Mutations in a minibinder against GDP-mannose pyrophosphatase

The starting design is a 64-residue helical minibinder that lies against a bacterial GDP-mannose pyrophosphatase, mainly through its second helix. All structures and binding effects here are computed, not measured.

Target sequence: MAKFDTIKQEIIHENPYWIYRKDEYLMPNDEIGNYFFVETPGSVFVIPQLDDGRFILVRQFRYLNGRFSIEFPGGGVKSENSIEDNAKKELKEEAGLIAGSFKKIGEFNPLNGVTNEICHVFFAQELRFEENSPDAGEEFSILTFNEIEIDSLIKSGELWDGMTLAAWSLYKLCIKGV

Starting binder sequence: MEEELERIKHMNSQDKNIYAINARREIRRTGDPAEKAYLVETARRAHALGDLPQKLLDFVLRGQ

Here is the predicted structure of the unmutated complex.
């Protein structure tokens, strides 16, 4: 039995969004460890850029913290779709947009000590408005910002969503090269 | 209102699409009848001035 091998798995709770689990595993010191965590199918984030260089973000109310949040479009992965198809679907549903260019630029775990979730980050360009999206924008306001404005929102704390901060870091390093 | 109409006049087509999505959302969600009336009238006047396409006006008005 190799170190970190899973010995036993237990589902404590399950709902439509995630599974709360306990695993017994072989620790580096050969003792039996217990790990409690949230299992998800993953998530997607999209960084949509207009032809003039501005970015599209959404504004929504976050129930848990009782605050409005400025975020890139995104959502949970549904197992029946590919990761990329999930990302395209979220862009369409939240912003009413279809992209002619769609590229995965990285991924991250939003809370490594608590969940196995991987968020897949896509960069989207050549955006066009989908007129036949009857639900587009129903949950969220659509905002546009240039890079300097996004940086300023981060500095002021107005943009406080950790997943959006991580996605922005990937854009800055992987696309801009800065 | 005059400032908003001037803003709409100078929007490119993508910004007009964004305006329409946001206006429709606010028309559906606002509990303030005056805010709803303002949003509807702004869209109608922008269209009458030639600054908002009929398709986008129709899209906005479906928020009522």
């Amino acid at each position: 039995m190799a170190k970190f091998d899973t010995i036993k798995q237990e589902i404590i709770h399950e709902n439509p969004y995630w599974i709360y689990r306990k695993d017994e595993y072989l620790m580096p010191n050969d003792e039996i460890g217990n790990y409690f965590f949230v299992e998800t199918p993953g998530s997607v984030f999209v960084i949509p850029q207009l032809d003039d260089g501005r970015f599209i973000l959404v504004r929504q109310f976050r129930y848990l913290n009782g605050r409005f949040s400025i975020e890139f479009p995104g959502g949970g992965v549904k197992s029946e779709n590919s990761i990329e198809d999930n990302a395209k679907k979220e862009l369409k549903e939240e912003a009413g947009l279809i992209a002619g260019s769609f590229k995965k630029i990285g991924e991250f775990n939003p809370l490594n000590g608590v969940t196995n979730e991987i968020c897949h980050v896509f960069f989207a360009q050549e955006l066009r408005f989908e007129e036949n999206s009857p639900d587009a924008g129903e949950e969220f306001s659509i905002l546009t910002f240039n890079e300097i404005e996004i940086d300023s929102l981060i500095k002021s704390g107005e943009l406080w969503d950790g997943m959006t901060l991580a996605a922005w870091s990937l854009y800055k390093l992987c696309i801009k090269g800065v | 209102m005059e400032e908003e109409l001037e803003r709409i006049k100078h929007m490119n087509s993508q910004d007009k699409n964004i305006y329409a999505i946001n206006a429709r959302r606010e028309i559906r969600r606002t509990g303030d009848p005056a805010e709803k009336a303002y949003l509807v009238e702004t869209a109608r006047r922008a269209h009458a001035l030639g600054d908002l396409p009929q398709k986008l006006l129709d899209f906005v008005l479906r928020g009522q």

Early in helix 2, binder Q14 rests on target L50, and binder D15 forms a salt bridge with target R54. Binder N17 and I21 cover target F129, while binder I18 and N22 meet target I142. Farther along, binder R25 and R28 reach the target loop around E138. From helix 4, binder K55 pairs with target E131.

Every mutation is in the binder, and each mutant is compared with the parent sequence, meaning the best design at that point.

Relative to the parent sequence, N12->D is predicted to bind worse. Binder N12 sits in a loop, just within reach of target D52 and R54. An aspartate could be attracted by the arginine or repelled by the neighbouring acid, but the mutant has no reliable placement on the target, so contacts cannot settle the cause. N12 stays.

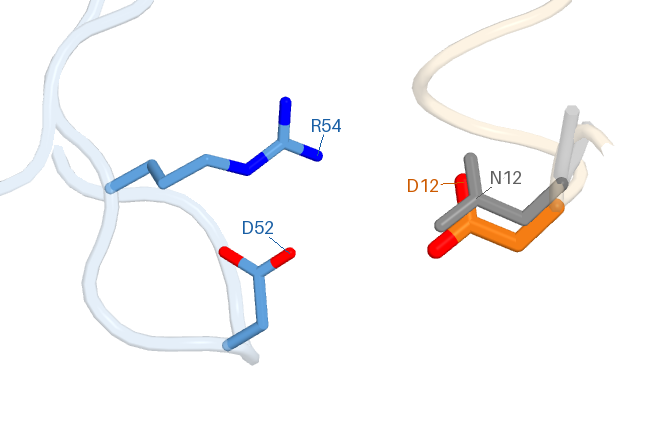
N12->D near target D52 and R54, with the old side chain gray, the new one orange and target residues blue. Dashes in these pictures mark polar contacts in a single prediction; the text follows the consensus of the predictions, so the two can differ.

I18->V is predicted to weaken binding. In helix 2, I18 presses against I142 on a target strand; with valine there, the model finds no dependable binding arrangement. Valine keeps the branched shape but is a carbon shorter, and it may not reach far enough into this hydrophobic surface. The parent sequence keeps I18.

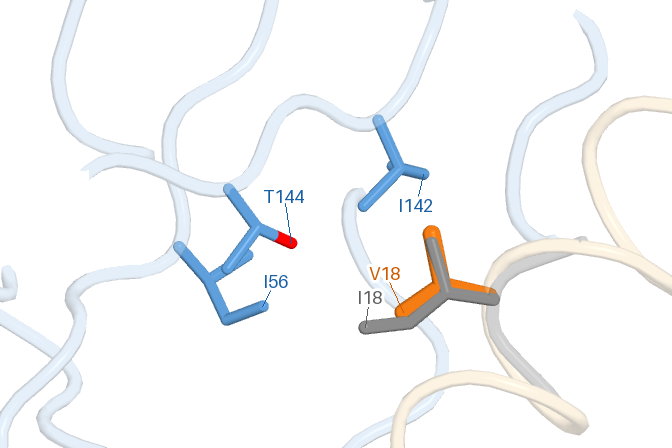
I18->V with target I56, I142 and T144.

With Q14->A, modelled binding to the target gets much better. The glutamine in helix 2 touches target L50 and hydrogen-bonds to the backbone of target L127, whereas alanine keeps only the L50 contact. Elsewhere, binder I21 gains target A136, and binder R25 loses its packing against target E138 and its bond to the target F140 backbone. A small, helix-favoring residue may let the helix seat more comfortably, outweighing the lost hydrogen bonds. A14 is carried forward.

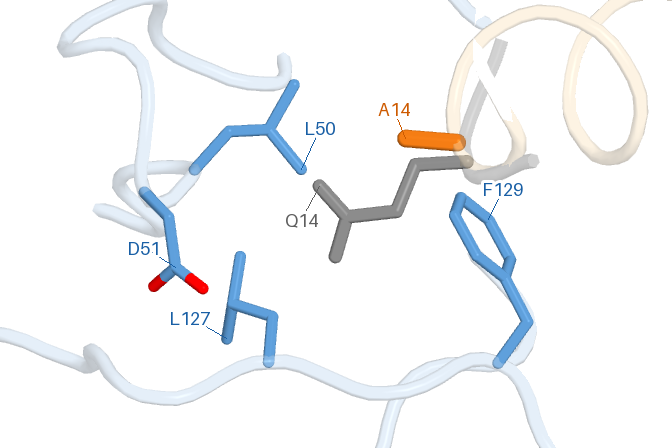
Q14->A with target L50, D51, L127 and F129.

Compared with this new parent sequence, N22->S is expected to bind much worse. N22, midway along helix 2, lies against target I142 and hydrogen-bonds to its backbone. The serine mutant cannot be placed with confidence. Serine is also polar, but is likely too short to reach the strand backbone as the amide does. N22 is retained.

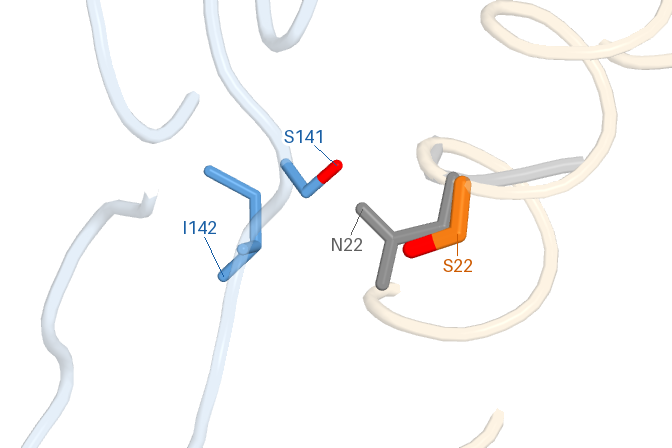
N22->S, overlaid on the parent's pose, with target S141 and I142.

R62->P has essentially no effect on predicted binding. R62 in helix 4 only grazes target N132, and proline makes no lasting contact. Binder R25 regains target E138, while binder R24 loses a bond to the target P134 backbone. Proline usually disrupts a helix, but so near the chain's end there may be little to disrupt. The mutation is not kept.

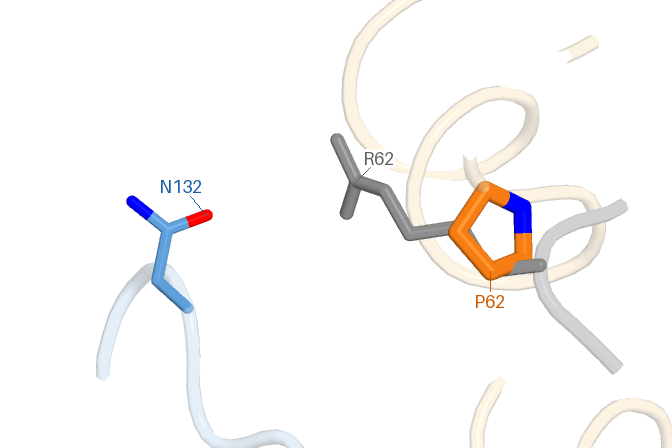
R62->P beside target N132.

When it comes to F59->L, computed binding gets better. The phenylalanine in helix 4 leans on target S133, while leucine has no consistent target partner in this mutant. Binder R24 gains a hydrogen bond to the backbone of target A136. The benefit may be indirect, with removal of the bulky ring letting this target loop settle against helix 2. L59 joins A14 in the parent sequence.

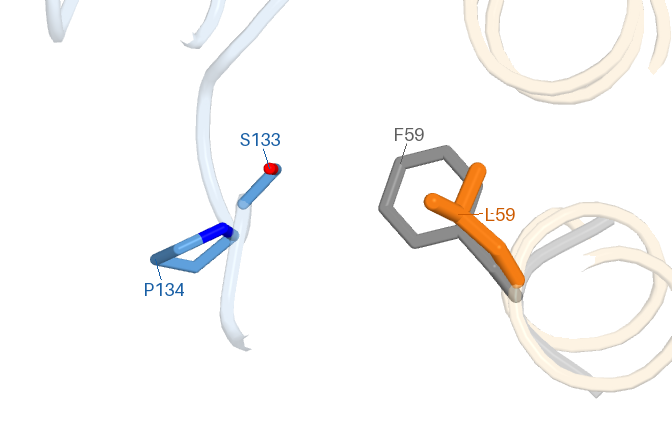
F59->L with target S133 and P134.

Against the parent sequence, I18->L is predicted to bind much worse. Leucine keeps the isoleucine's contacts with target F129 and I142 and adds target I56, while binder I21 shifts from target A136 to G137. These contacts do not explain so large a loss. The two side chains are equal in size but branch at different carbons, which suggests that shape matters here. I18 stays.

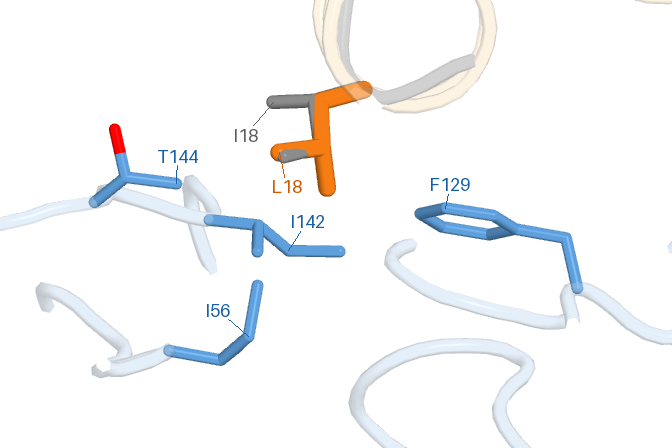
I18->L among target I56, F129, I142 and T144.

N17->H leaves expected binding about the same. Both side chains lie against target F129 from helix 2, and histidine adds a hydrogen bond to target S133. A surface hydrogen bond replaces bonds to water, which may be why this one brings no clear gain. The parent sequence keeps N17.

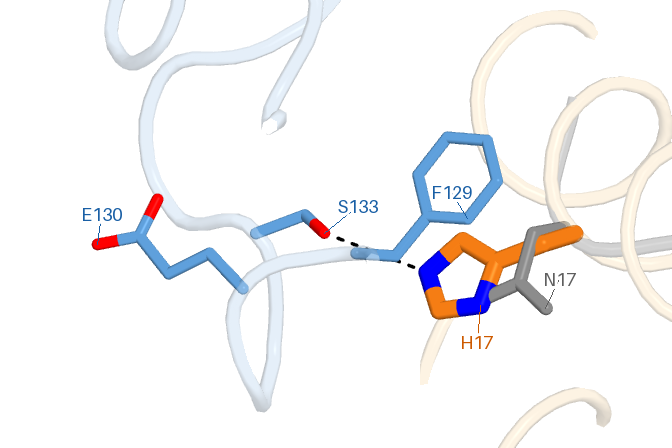
N17->H with target F129, E130 and S133.

For R24->W, predicted binding stays about where it was. From helix 2, the arginine hydrogen-bonds to the backbone of target S133 and A136; tryptophan instead lies along target P134, D135 and A136. Binder R25 gains bonds to the backbone of target E93, E94 and F140, and binder I21 loses target A136. Broad ring packing and the neighbour's new bonds seem to offset what is given up. R24 remains.

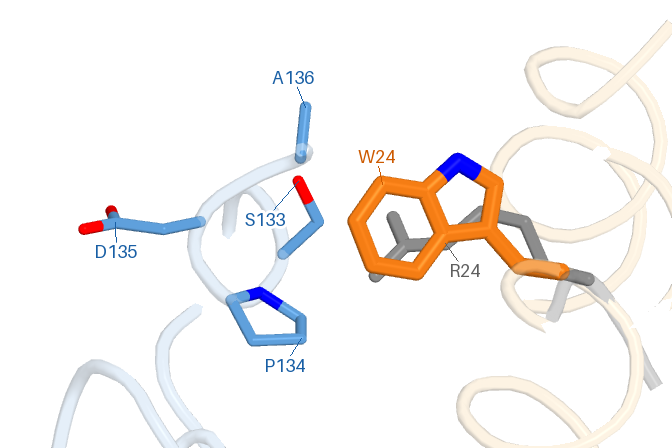
R24->W along target S133, P134, D135 and A136.

Relative to the parent sequence, I18->F is expected to bind worse. Besides target F129 and I142, the ring reaches target L50, I56, L97 and T144. However, binder A14, I21 and R25 lose their packing against target L50, A136 and G137, respectively. The larger side chain appears to gain its own contacts at the expense of the rest of the helix, and it is not adopted.

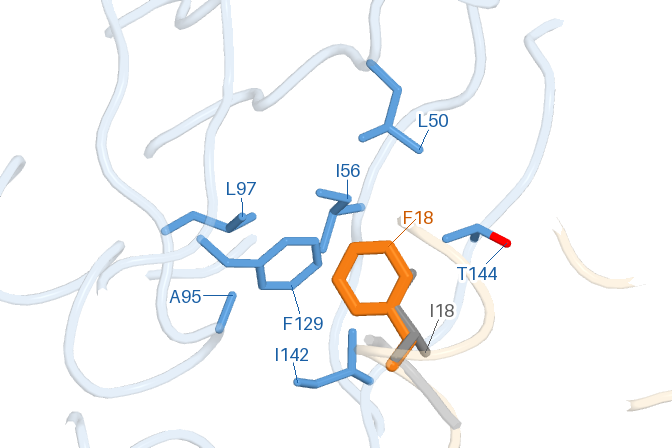
I18->F among target L50, I56, L97, F129, I142 and T144.

I18->S sharply weakens predicted binding. The isoleucine's packing against target F129 and I142 gives way to a complex with no trustworthy arrangement. Small, polar serine would leave the hydrophobic patch poorly covered and put a hydroxyl among side chains that cannot hydrogen-bond to it. The parent sequence is unchanged.

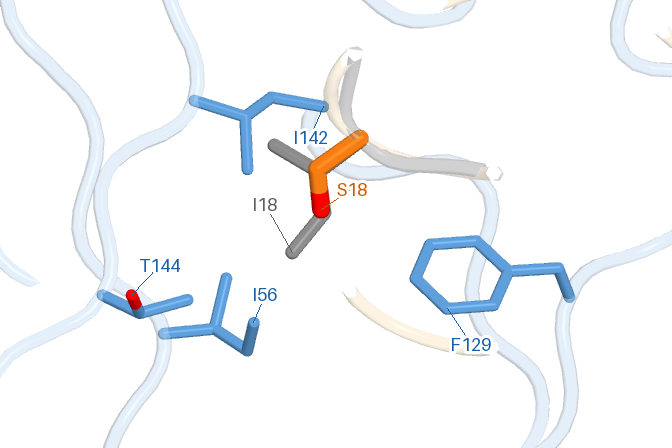
I18->S, overlaid on the parent's pose, with target I56, F129, I142 and T144.

With K55->E, modelled binding holds roughly level. The lysine in helix 4 forms a salt bridge with target E131, and glutamate has no stable contact with the target. Since even a charge reversal is tolerated, that bridge likely contributes little, perhaps because water screens it and the glutamate can turn away. K55 stays.

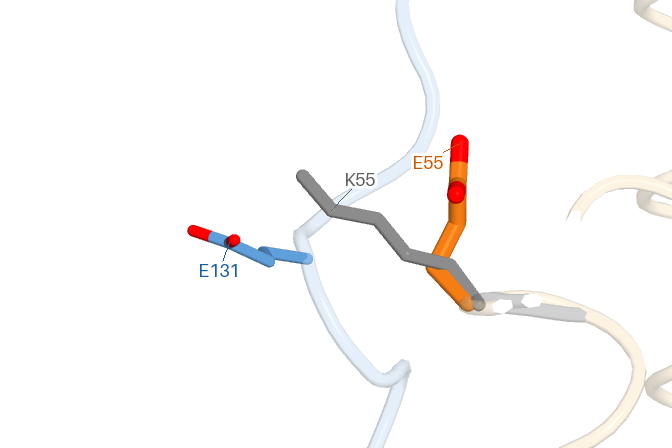
K55->E beside target E131.

Compared with the parent sequence, I21->V is predicted to bind worse. I21 in helix 2 spans target F129, A136 and I142, but valine touches only I142. The extra carbon of isoleucine seems to supply the reach needed to cover both the strand residues and the adjoining loop. I21 is retained.

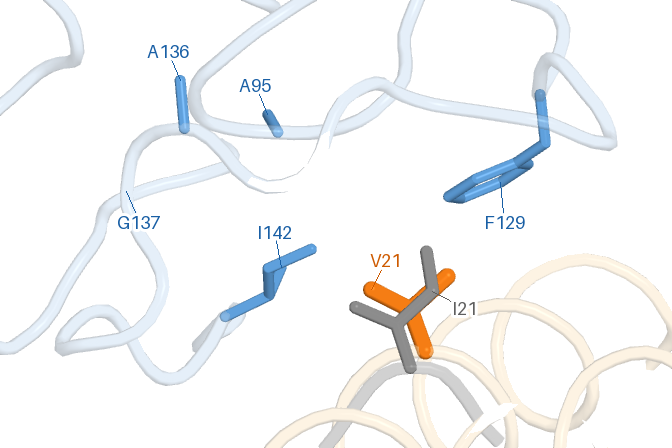
I21->V with target A95, F129, A136, G137 and I142.

N12->D, now made in the parent sequence carrying A14 and L59, improves predicted binding. Where the loop asparagine only brushes target D52 and R54, aspartate forms a salt bridge with R54, despite the like charge of D52 nearby. Binder I21 trades target A136 for E131, and binder R24 loses its bond to the A136 backbone. Binder R25 gains bonds to the backbone of target E93 and E94 while losing its packing against target F140.

The same mutation fares worse in the starting design. Nearby A14 may seat the loop where the salt bridge can pay off, although no mutant separates its influence from that of L59. D12 is carried forward.

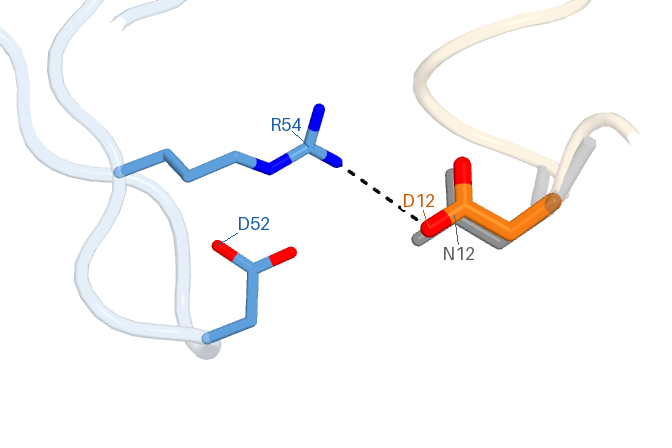
N12->D with target D52 and R54.

As for R24->M, computed binding gets worse. In this parent sequence, R24 forms a salt bridge with target E131, bonds to the backbone of target S133 and P134, and rests on P134. Methionine lies against target P134 and A136 but cannot replace the polar interactions. Among other shifts, binder R25 loses its own bridge to target E131. Unlike tryptophan, methionine may offer too little surface to compensate, though the two are tested in different parents. R24 stays.

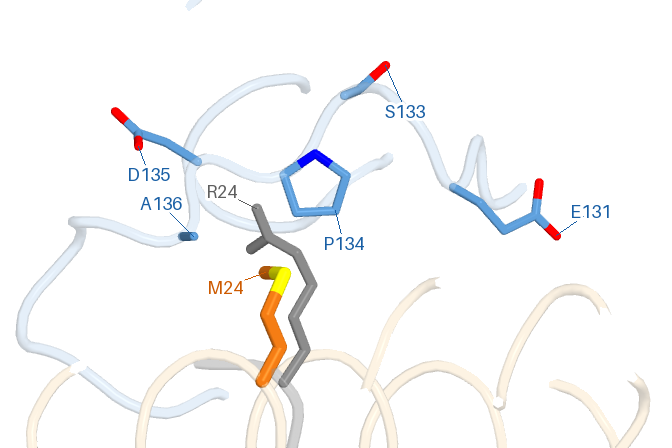
R24->M with target E131, S133, P134, D135 and A136.

Relative to the parent sequence, R62->H is expected to bind about the same. R62 now has only a marginal contact with target E131, and histidine holds none steadily. Binder R24 and R28 pick up target D135, while binder I21 and R25 let go of target E131. These and other rearrangements along the loop appear to balance out, and the mutation is not kept.

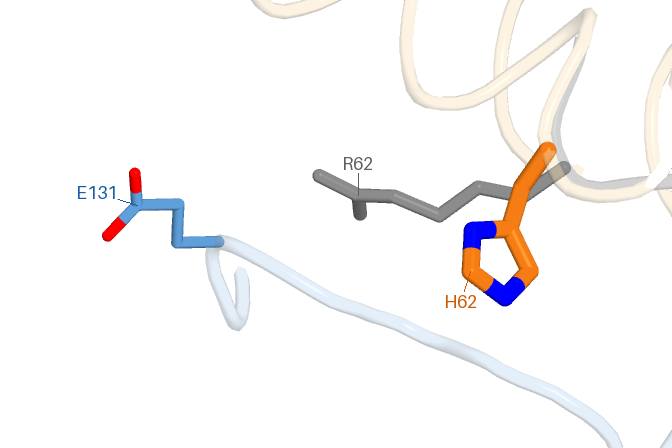
R62->H beside target E131.

A14->L is predicted to weaken binding greatly. Leucine keeps the contact with target L50 and adds target F129, but binder D12 loses its salt bridge with target R54, and binder I21 and N22 lose their packing against target E131 and S141, respectively. Taken with the glutamine result, this suggests that a large side chain at position 14 displaces the helix, whether polar or hydrophobic. A14 remains.

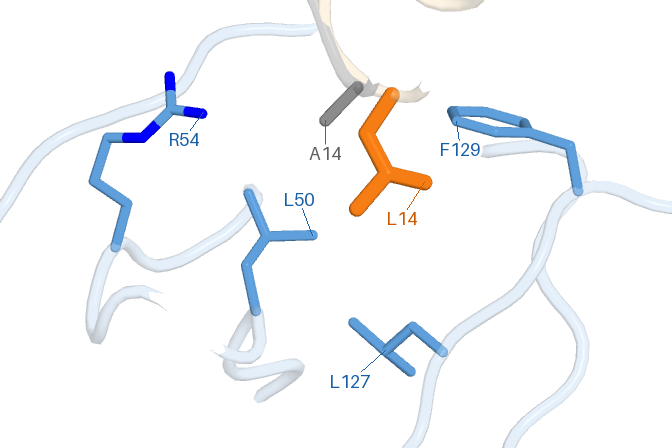
A14->L with target L50, R54, L127 and F129.

In the case of R62->N, expected binding stays about where it was. The arginine's glancing contact with target E131 disappears, and asparagine finds no regular partner. As with proline and histidine, the result fits a position at the fringe of the interface. The parent sequence keeps R62.

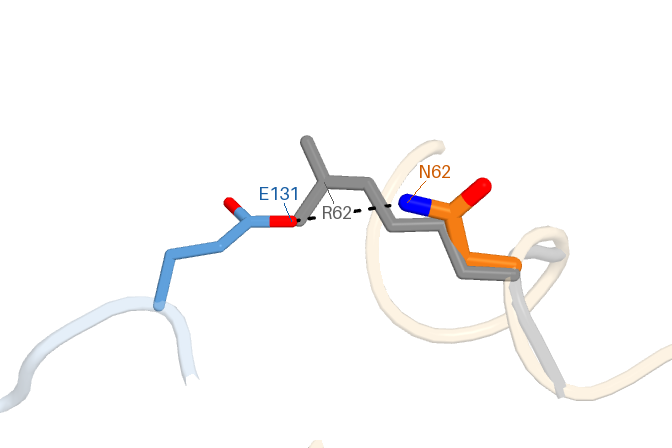
R62->N beside target E131.

The best design overall is N12->D + Q14->A + F59->L. It is predicted to bind much better than the starting design, and its interface is modelled with confidence.

Final binder sequence: MEEELERIKHMDSADKNIYAINARREIRRTGDPAEKAYLVETARRAHALGDLPQKLLDLVLRGQ

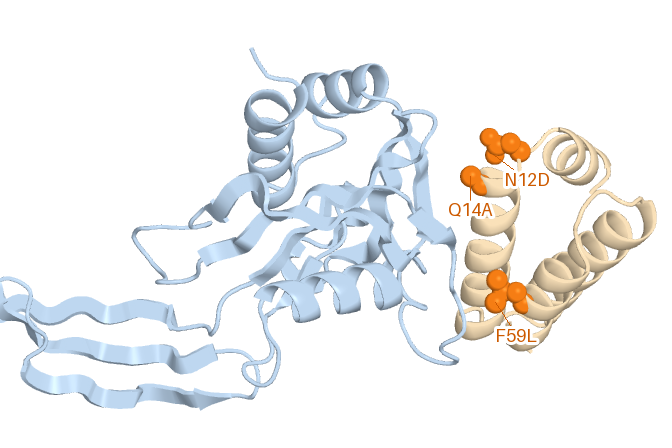
The whole final complex, with the target pale blue, the binder pale orange and the side chains from N12->D + Q14->A + F59->L as orange spheres.

Against this target, the predictions favor a helix fitted closely to the hydrophobic strand surface of target L50, F129 and I142. They prefer a small alanine at binder position 14 over glutamine or leucine, and isoleucine at both 18 and 21. Shortening either isoleucine is unfavorable, and at 18 so are leucine and phenylalanine, even though they touch more of the target.

Around that core, the predictions favor polar side chains with enough reach. Binder N22 bonds to the target I142 backbone, and serine is a poor substitute. Binder D15 and D12 pair with target R54, with the benefit of D12 seen only once A14 and L59 are present. Binder R24, R25, R28 and R29 engage the acidic side chains and backbone from target E131 to S141. Of these, only position 24 is varied, and it tolerates tryptophan but fares worse with methionine.

In helix 4, the predictions prefer leucine to phenylalanine at binder position 59, which rests against target E131 in the final complex, while binder positions 55 and 62 are largely indifferent to the changes tried. Above all, they argue against adding bulk at 14, altering the shape or hydrophobicity of 18, and shortening 22.